Changing an antibody Fv against the repressor NrdR, one question at a time

Target, transcriptional repressor NrdR from Heyndrickxia coagulans (possibly one domain of it): MEETPLIVVKKDGNREEFNREKILRGLIKACEKRPVSLDQLEKISMEIEKEIRRQGYTEVSSTLIGEMVMDRLSKVDEVAYVRFASVYRQFKDLNVFLDELKELLNKNA

Binder, the starting antibody Fv, heavy and light variable domains: VH: EVKLEESGGGLVQPGGSMKLSCVASGIIVLLSIFSWVRQSPEKGLEWVAEIRPKLQNYATHYAASVKGRFTISRDDSKSSVYLQMNNLRPEDTGIYYCTTRHFFIPITNYWGQGTSLTVSS VL: DIVLTQSPASLAVSLGQRATISCRASESLLSDELILLNWFQQRPGQPPKLLIYAASWRKSGVPARFSGSGSGTDFSLNIHPMEEDDTAMYFCQQIVKSPMTFGGGTKLEIK

Backbone model:
Amino acid sequence: MEETPLIVVKKDGNREEFNREKILRGLIKACEKRPVSLDQLEKISMEIEKEIRRQGYTEVSSTLIGEMVMDRLSKVDEVAYVRFASVYRQFKDLNVFLDELKELLNKNA
Amino acid sequence: EVKLEESGGGLVQPGGSMKLSCVASGIIVLLSIFSWVRQSPEKGLEWVAEIRPKLQNYATHYAASVKGRFTISRDDSKSSVYLQMNNLRPEDTGIYYCTTRHFFIPITNYWGQGTSLTVSS
Amino acid sequence: DIVLTQSPASLAVSLGQRATISCRASESLLSDELILLNWFQQRPGQPPKLLIYAASWRKSGVPARFSGSGSGTDFSLNIHPMEEDDTAMYFCQQIVKSPMTFGGGTKLEIK
Repeated sequence: MEETPLIVVKKDGNREEFNREKILRGLIKACEKRPVSLDQLEKISMEIEKEIRRQGYTEVSSTLIGEMVMDRLSKVDEVAYVRFASVYRQFKDLNVFLDELKELLNKNA
Repeated sequence: EVKLEESGGGLVQPGGSMKLSCVASGIIVLLSIFSWVRQSPEKGLEWVAEIRPKLQNYATHYAASVKGRFTISRDDSKSSVYLQMNNLRPEDTGIYYCTTRHFFIPITNYWGQGTSLTVSS
Repeated sequence: DIVLTQSPASLAVSLGQRATISCRASESLLSDELILLNWFQQRPGQPPKLLIYAASWRKSGVPARFSGSGSGTDFSLNIHPMEEDDTAMYFCQQIVKSPMTFGGGTKLEIK
């Protein structure tokens, strides 16, 4: 059954309908070859949708969705979290970000 | 779940010293910013100090009221944060909270239960 | 430092009525499309607990009778209907710039 329409507002101002499957696909990609089950990722995506809809608003920023995803991943898998954050966050100093990612991958390898 | 547990508070005379500890669990310590915030009846909640993660060279910052007297430090291997407080004054009396937020996630802000400090003759 | 000015300092509200608490910032709290203003509830004898984040988003487990609003520099926390368990101190906090700063607090009581 279709839920009440929920609009995602992107940083460039473009608008699209909320799609939990896009969140799930992003989670799967971030967790590639990580010890995180598909069931965990489905649960995370459902919890995020539930939290957004509980607010009662008809719009949500893509920035806030990204923050919610990163918050959940930060409690599940460090490498997946940093992989997701690398696409989501723009660091002013790319070298600092790359050093951080390399160090995390080496510790979890 | 994120947990922060403070310890080390108590009663101390003016001019004395005290060291507070905070142990963190359930977070990625390497990417966390830690702060001490204190609370008193007359000033409410007041930021005291912060220490940045390794990525930012463990940089520290202090409120003007404590600069030169307090030192914040961290030991990531023990998931611990410390506040060394020297030359204590009655106005330093309050409940001291350890707080943390993730470097990449500005909307997060986790708090401990607090530890009480009383500076009195 | 960003100054947060809360009003009123104290507020008494009858059960079932609306409580409104104001927080004004000395500069904009907008950062990267997010308004980095939080509201905390502190019940007697307890540490502060996050109630509202990003100006208007309820933390998980927070009932719908709590709502936050505002943008730019003017923000408010609304509680409707007022319940007995809502007797507490309420604080706004900004995390857009270091150091984090807090409003002076509002004591909310049942009238």

Let us look at the site first. Most of it is helical, with a short strand from Glu59 to Ser61 and loop residues Lys11 and Tyr57. It mixes nonpolar and aromatic target residues (Leu64, Met70, Tyr81, Phe97, Leu101) with charged ones (Glu67, Asp71, Glu78, Arg54, Arg89). The heavy chain covers most of the helical face through CDR-H1 and CDR-H3, while the light chain sits over Arg54, Tyr57 and Leu64.

Residues are numbered sequentially along each chain. The structures are models, and every verdict on binding is a prediction based on the modelled interface; nothing here is measured. Each variant is compared with the parent sequence, the best design so far.

1. Is the light R58S variant predicted to be the better binder here? In the parent sequence, light Arg58 in CDR-L2 hydrogen-bonds through its backbone to the target's Arg54 and Gln55. Its side chain also bonds to the backbone of Arg54 and lies against Gln55, despite the like charge of Arg54 nearby.
Prediction: No, predicted worse. The parent sequence stays. The model gives no reliable placement for Ser58. Serine is much shorter than arginine, so it probably cannot replace that reach, and relieving the like charge does not make up for it.

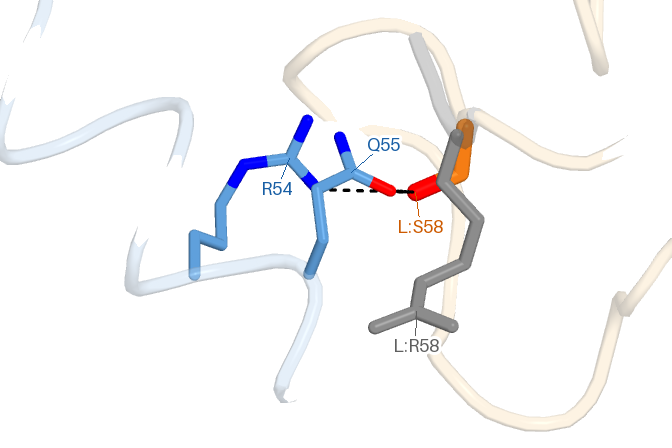
Light R58S, with the old side chain in gray, the new one in orange and target residues Arg54 and Gln55 in blue. Each close-up shows one of several predicted models, with close polar atoms joined by dashes; a bond that most other predictions lack is treated as absent in the text.

2. Does light W57D cost us anything in binding to the target? Light Trp57, also in CDR-L2, lies across target residues Ile52, Gln55, Tyr57, Val60 and Leu64.
Prediction: Yes, binding is lost, so the parent sequence is unchanged. Asp57 has no dependable position in the model. The likely reason is that a small, charged side chain is a poor substitute for a broad aromatic one on a largely nonpolar patch.

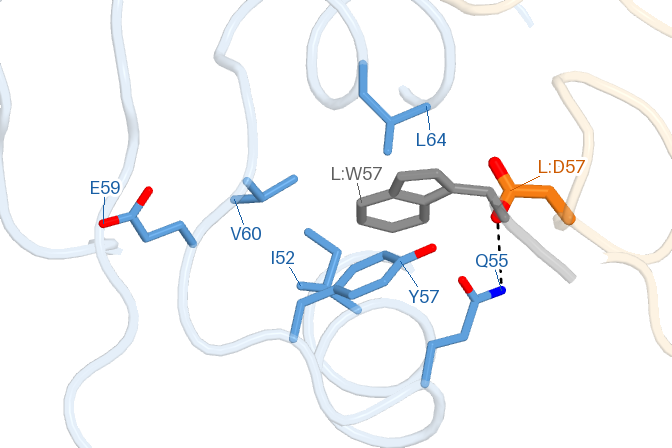
Light W57D beside target residues Ile52, Gln55, Tyr57, Glu59, Val60 and Leu64.

3. Does the pair heavy H102F and light S56D reduce the binder's affinity for the target? Heavy His102 in CDR-H3 touches the target's Ser74. Light Ser56 in CDR-L2 touches the target's Tyr57 and hydrogen-bonds to it through its backbone.
Prediction: Yes, affinity seems to decrease, and neither change is kept. Neither new residue is placed with confidence. Because the two changes arrive together, we cannot say which does the harm, and the contacts do not settle it.

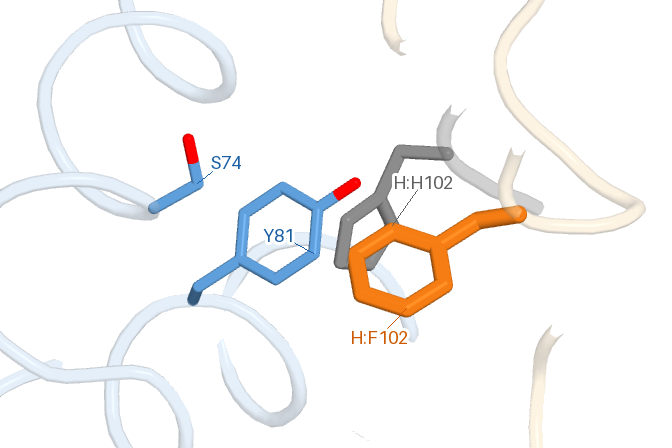
Heavy H102F near target residues Ser74 and Tyr81.

4. If the binder carried heavy I28H and heavy T108N, would its binding to the target get stronger? Heavy Ile28 in CDR-H1 touches the target's Ser74, Glu78 and Tyr81. Heavy Thr108 in CDR-H3 touches the target's Asp71.
Prediction: No, it would weaken instead. The parent sequence carries on without them. The model is unsure where His28 and Asn108 sit, so the contacts give no clear cause, and the blame cannot be divided between the two.

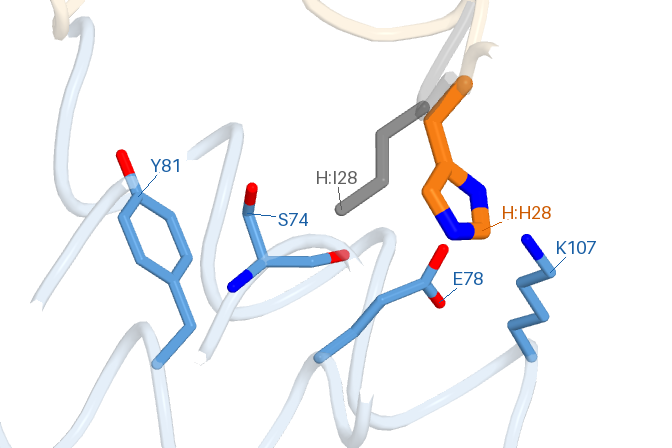
Heavy I28H with target residues Ser74, Glu78, Tyr81 and Lys107.

5. Is the variant with heavy H102K and light S60V predicted to be the better binder here? Heavy His102 still touches only the target's Ser74. Light Ser60 in CDR-L2 makes no more than marginal contact with the target's Glu51 and Arg54.
Prediction: Yes, predicted better. Both changes are carried forward into a new parent sequence. Lys102 now touches the target's Ser74 and Tyr81 and forms a salt bridge with Glu78, while Val60 is as marginal as Ser60 was. Elsewhere, heavy Leu31 gains contact with Glu78, heavy Ile28 loses Ser74 and heavy Phe103 loses Phe91. The new pairing of opposite charges is a plausible reason for the gain, but no variant tests heavy H102K alone.

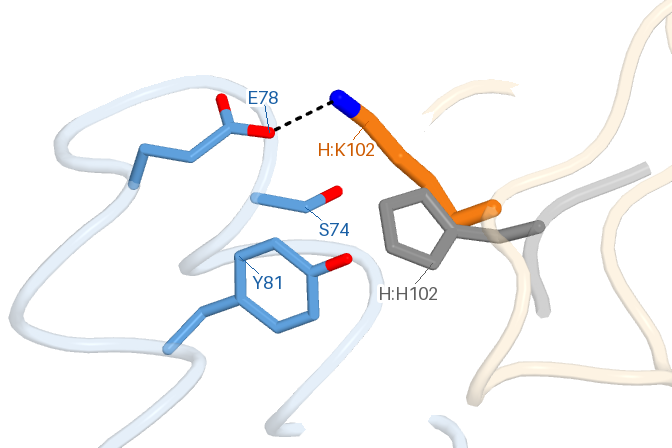
Heavy H102K with target residues Ser74, Glu78 and Tyr81.

6. Does light K59A cost us anything in binding to the target? Light Lys59 in CDR-L2 makes one listed contact, a hydrogen bond from its backbone to the target's Arg54.
Prediction: Yes, binding is lost, and Lys59 stays. Ala59 keeps no steady contact with the target. Since the original bond comes from the backbone, losing the lysine side chain does not by itself explain the result, and the contacts leave the cause open.

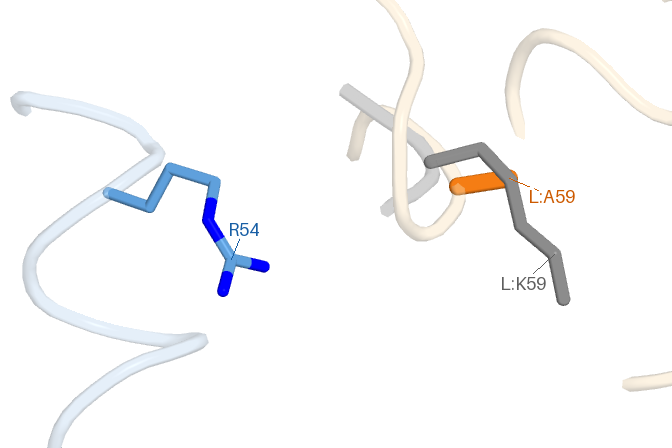
Light K59A beside the target's Arg54.

7. Does the pair heavy K102I and light S56G reduce the binder's affinity for the target? Heavy Lys102 holds the salt bridge with the target's Glu78 and touches Ser74 and Tyr81. Light Ser56 keeps its backbone hydrogen bond to the target's Tyr57.
Prediction: Yes, affinity seems to decrease, and by a large margin. The parent sequence keeps both original residues. Neither replacement has a trustworthy position. Isoleucine carries no charge to pair with Glu78, which may be part of the loss, but the glycine change came with it and its share is unknown.

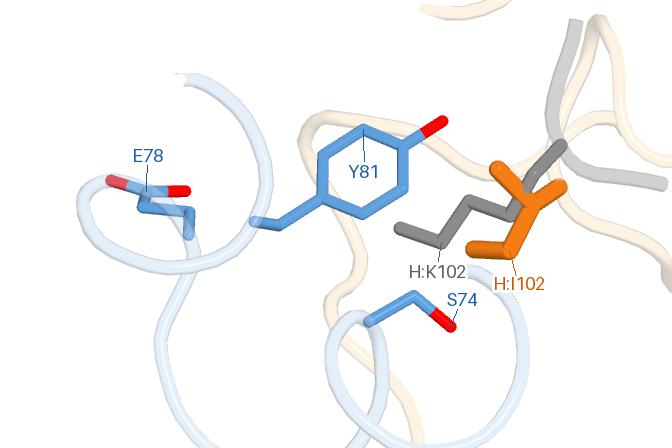
Heavy K102I with target residues Ser74, Glu78 and Tyr81.

8. If the binder carried heavy F104L, would its binding to the target get stronger? Heavy Phe104 in CDR-H3 touches the target's Tyr81, Val82, Ala85, Phe91 and Leu94.
Prediction: No, binding would stay about the same, so Phe104 is retained. Leu104 touches Phe91 and hydrogen-bonds through its backbone to the target's Arg89, while heavy Tyr110 loses its hydrogen bond to Asp71. Leucine is smaller but still nonpolar, which may be why so little changes overall.

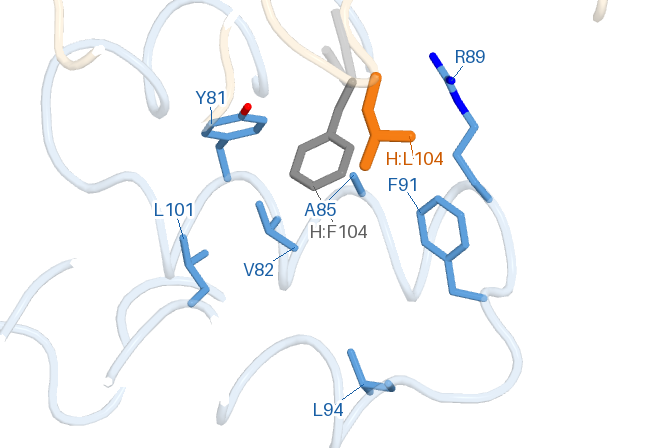
Heavy F104L among target residues Tyr81, Val82, Ala85, Arg89, Phe91, Leu94 and Leu101.

9. Is the light L34M variant predicted to be the better binder here? Light Leu34 in CDR-L1 touches the target's Thr63, Leu64 and Glu67.
Prediction: No, predicted far worse. Leu34 stays in the parent sequence. The model cannot settle on a position for Met34. Both side chains are nonpolar, so polarity is not the issue; methionine's longer, more flexible shape may simply fit less well.

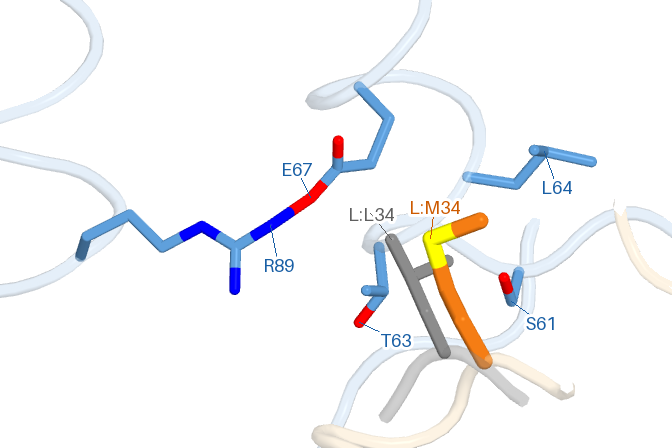
Light L34M with target residues Ser61, Thr63, Leu64, Glu67 and Arg89.

10. Does the pair heavy I28R and heavy I107S cost us anything in binding to the target? Heavy Ile28 now touches the target's Glu78, and heavy Ile107 in CDR-H3 touches Leu64 and Glu67.
Prediction: No cost; binding holds. With no predicted gain, neither change is adopted. Arg28 still touches Glu78, and Ser107 hydrogen-bonds to Glu67. Heavy Lys102 trades its salt bridge with Glu78 for a hydrogen bond to Ser74. Heavy Ile105 gains contact with Glu67, and light Asp32 gains a backbone hydrogen bond to Thr63, while heavy Leu31 loses Glu78 and heavy Thr108 loses Asp71. New polar contacts may be offsetting the lost ones.

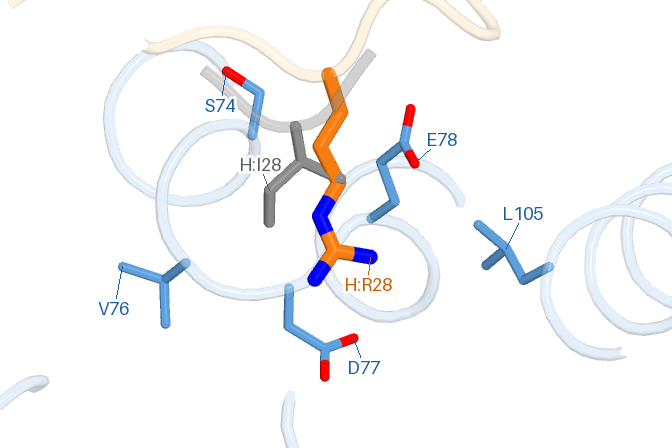
Heavy I28R near target residues Ser74, Val76, Asp77, Glu78 and Leu105.

11. Does heavy L31D reduce the binder's affinity for the target? Heavy Leu31 in CDR-H1 touches the target's Glu78, Tyr81, Phe97 and Leu101.
Prediction: No, affinity seems steady, and the parent sequence keeps its leucine. Asp31 touches Tyr81 and hydrogen-bonds to it. Heavy Ile28 gains Tyr81, heavy Phe104 gains Arg89 and heavy Ile105 gains Glu67, but the Lys102 salt bridge with Glu78 and the Thr108 contact with Asp71 disappear. The new hydrogen bond may help balance the lost nonpolar contact.

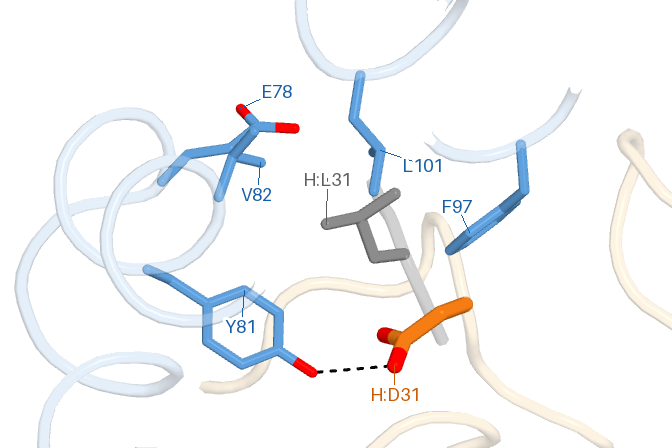
Heavy L31D with target residues Glu78, Tyr81, Val82, Phe97 and Leu101.

12. If the binder carried heavy I107L, would its binding to the target get stronger? Heavy Ile107 touches the target's Leu64 and Glu67.
Prediction: No, binding would stay about the same, and the isoleucine remains. Leu107 keeps the contact with Glu67 but loses Leu64. The two side chains are equally large and both nonpolar, which probably explains the small effect.

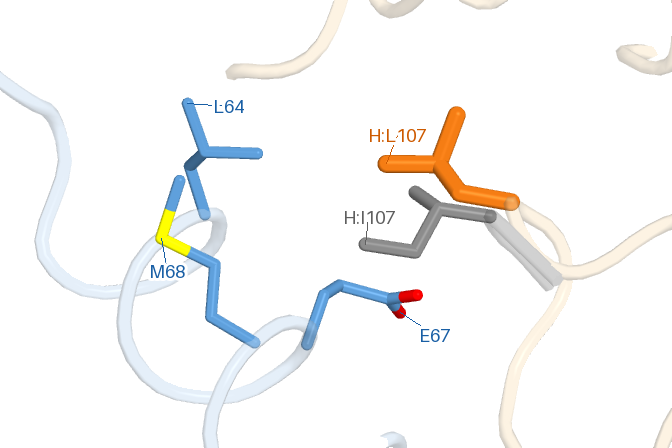
Heavy I107L beside target residues Leu64, Glu67 and Met68.

13. Is the heavy P106R variant predicted to be the better binder here? Heavy Pro106 in CDR-H3 touches the target's Glu67 and nothing else.
Prediction: Yes, predicted far better. Arg106 is carried forward in a new parent sequence. It still touches Glu67, and adds a salt bridge and a backbone hydrogen bond to it, although the like-charged Arg89 of the target is close by. Heavy Ile28 gains Leu105 and heavy Leu30 gains Phe97, while heavy Leu31 loses Glu78 and Tyr81 and heavy Thr108 loses Asp71. This change stands alone, so the gain belongs to it, most likely through the attraction between arginine and glutamate.

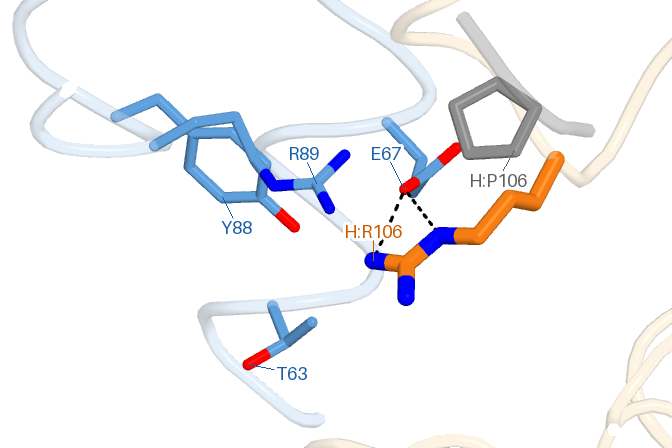
Heavy P106R with target residues Thr63, Glu67, Tyr88 and Arg89.

14. Does heavy I105N cost us anything in binding to the target? Heavy Ile105 in CDR-H3 touches the target's Met70, Asp71 and Tyr81.
Prediction: Yes, binding is lost, and Ile105 stays. Asn105 makes only slight contact with Glu67, Met70, Asp71 and Tyr81. Heavy Leu31 regains Glu78 and Tyr81, and heavy Tyr110 gains a hydrogen bond to Lys75, but heavy Ile28 loses Leu105, heavy Leu30 loses Phe97 and heavy Phe104 loses Leu94. Polar asparagine is probably a weaker partner than isoleucine for Met70 and Tyr81.

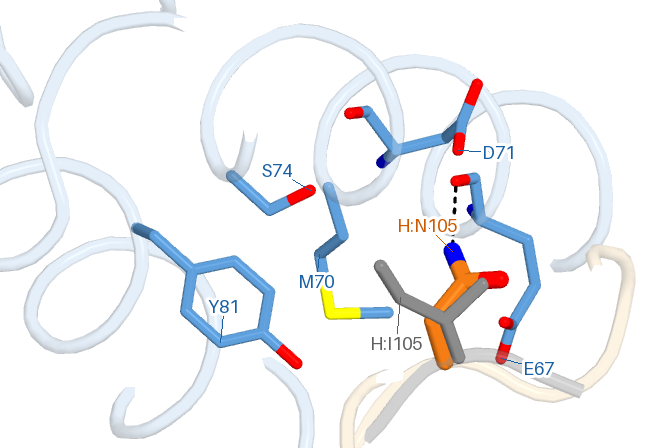
Heavy I105N among target residues Glu67, Met70, Asp71, Ser74 and Tyr81.

15. Does the pair heavy L31V and heavy I105Y reduce the binder's affinity for the target? Heavy Leu31 now touches the target's Phe97, and heavy Ile105 touches Met70, Asp71 and Tyr81.
Prediction: Yes, affinity seems to decrease sharply, so the parent sequence stands. Neither new residue settles into a clear position. Tyrosine is much bulkier than isoleucine and may not fit, but the valine change came with it, so the cause stays uncertain.

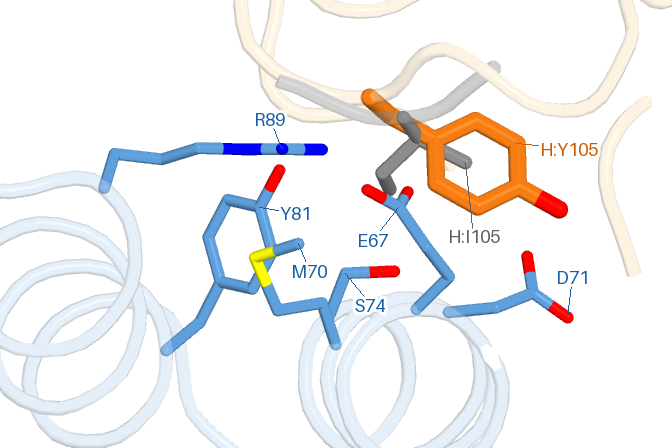
Heavy I105Y with target residues Glu67, Met70, Asp71, Ser74, Tyr81 and Arg89.

16. If the binder carried heavy F103L and light S56K, would its binding to the target get stronger? Heavy Phe103 in CDR-H3 only grazes the target's Tyr81. Light Ser56 touches Tyr57 and bonds to it through its backbone.
Prediction: No, binding would stay about the same, and neither change is taken up. Leu103 gains a backbone hydrogen bond to Tyr81, and Lys56 keeps both of Ser56's interactions with Tyr57. Heavy Leu31 gains Tyr81, but heavy Leu30 loses Phe97 and heavy Phe104 loses its contact and backbone bond with Tyr81. These gains and losses may roughly cancel.

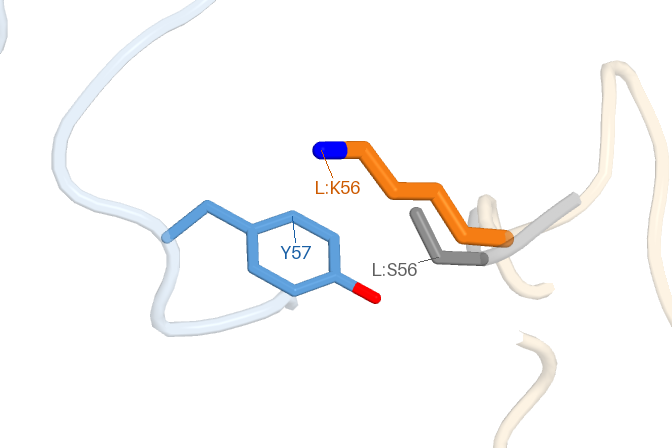
Light S56K beside the target's Tyr57.

So which design finishes best? It is the parent sequence that carries heavy H102K, heavy P106R and light S60V, predicted to bind far better than the start, with moderate confidence in its modelled interface.

Final design, heavy and light variable domains: VH: EVKLEESGGGLVQPGGSMKLSCVASGIIVLLSIFSWVRQSPEKGLEWVAEIRPKLQNYATHYAASVKGRFTISRDDSKSSVYLQMNNLRPEDTGIYYCTTRKFFIRITNYWGQGTSLTVSS VL: DIVLTQSPASLAVSLGQRATISCRASESLLSDELILLNWFQQRPGQPPKLLIYAASWRKVGVPARFSGSGSGTDFSLNIHPMEEDDTAMYFCQQIVKSPMTFGGGTKLEIK

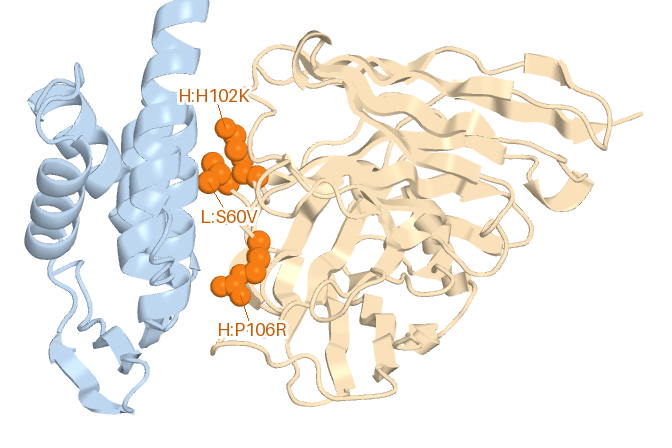
The whole final complex, target in pale blue and binder in pale orange, with the side chains that differ from the start as orange spheres.

What, then, does this target want from a binder? The predictions favor positive charge on CDR-H3 facing the target's acidic residues. The clearest case is arginine at heavy 106, opposite Glu67. Lysine at heavy 102, opposite Glu78, also looks favorable, though it was only tested alongside other changes, and two variants that lost its salt bridge held steady.

Between those positions, heavy 105 favors a nonpolar side chain of isoleucine's size: asparagine is predicted worse, and tyrosine fell badly in a pair. Heavy 104 accepts phenylalanine or leucine, and heavy 107 accepts isoleucine or leucine, with serine tolerated alongside arginine at 28. Heavy 31 tolerates aspartate as well as leucine.

On the light chain, the predictions favor keeping Leu34, the broad aromatic Trp57, the long-reaching Arg58, and Lys59, whose role the contacts do not explain. Light 56 tolerates lysine, while aspartate and glycine appeared only in losing pairs. What to avoid, then, is shortening or charging the side chains that cover the nonpolar patch around Ile52, Val60 and Leu64, and assuming that a similar side chain will always fit, as light L34M reminds us.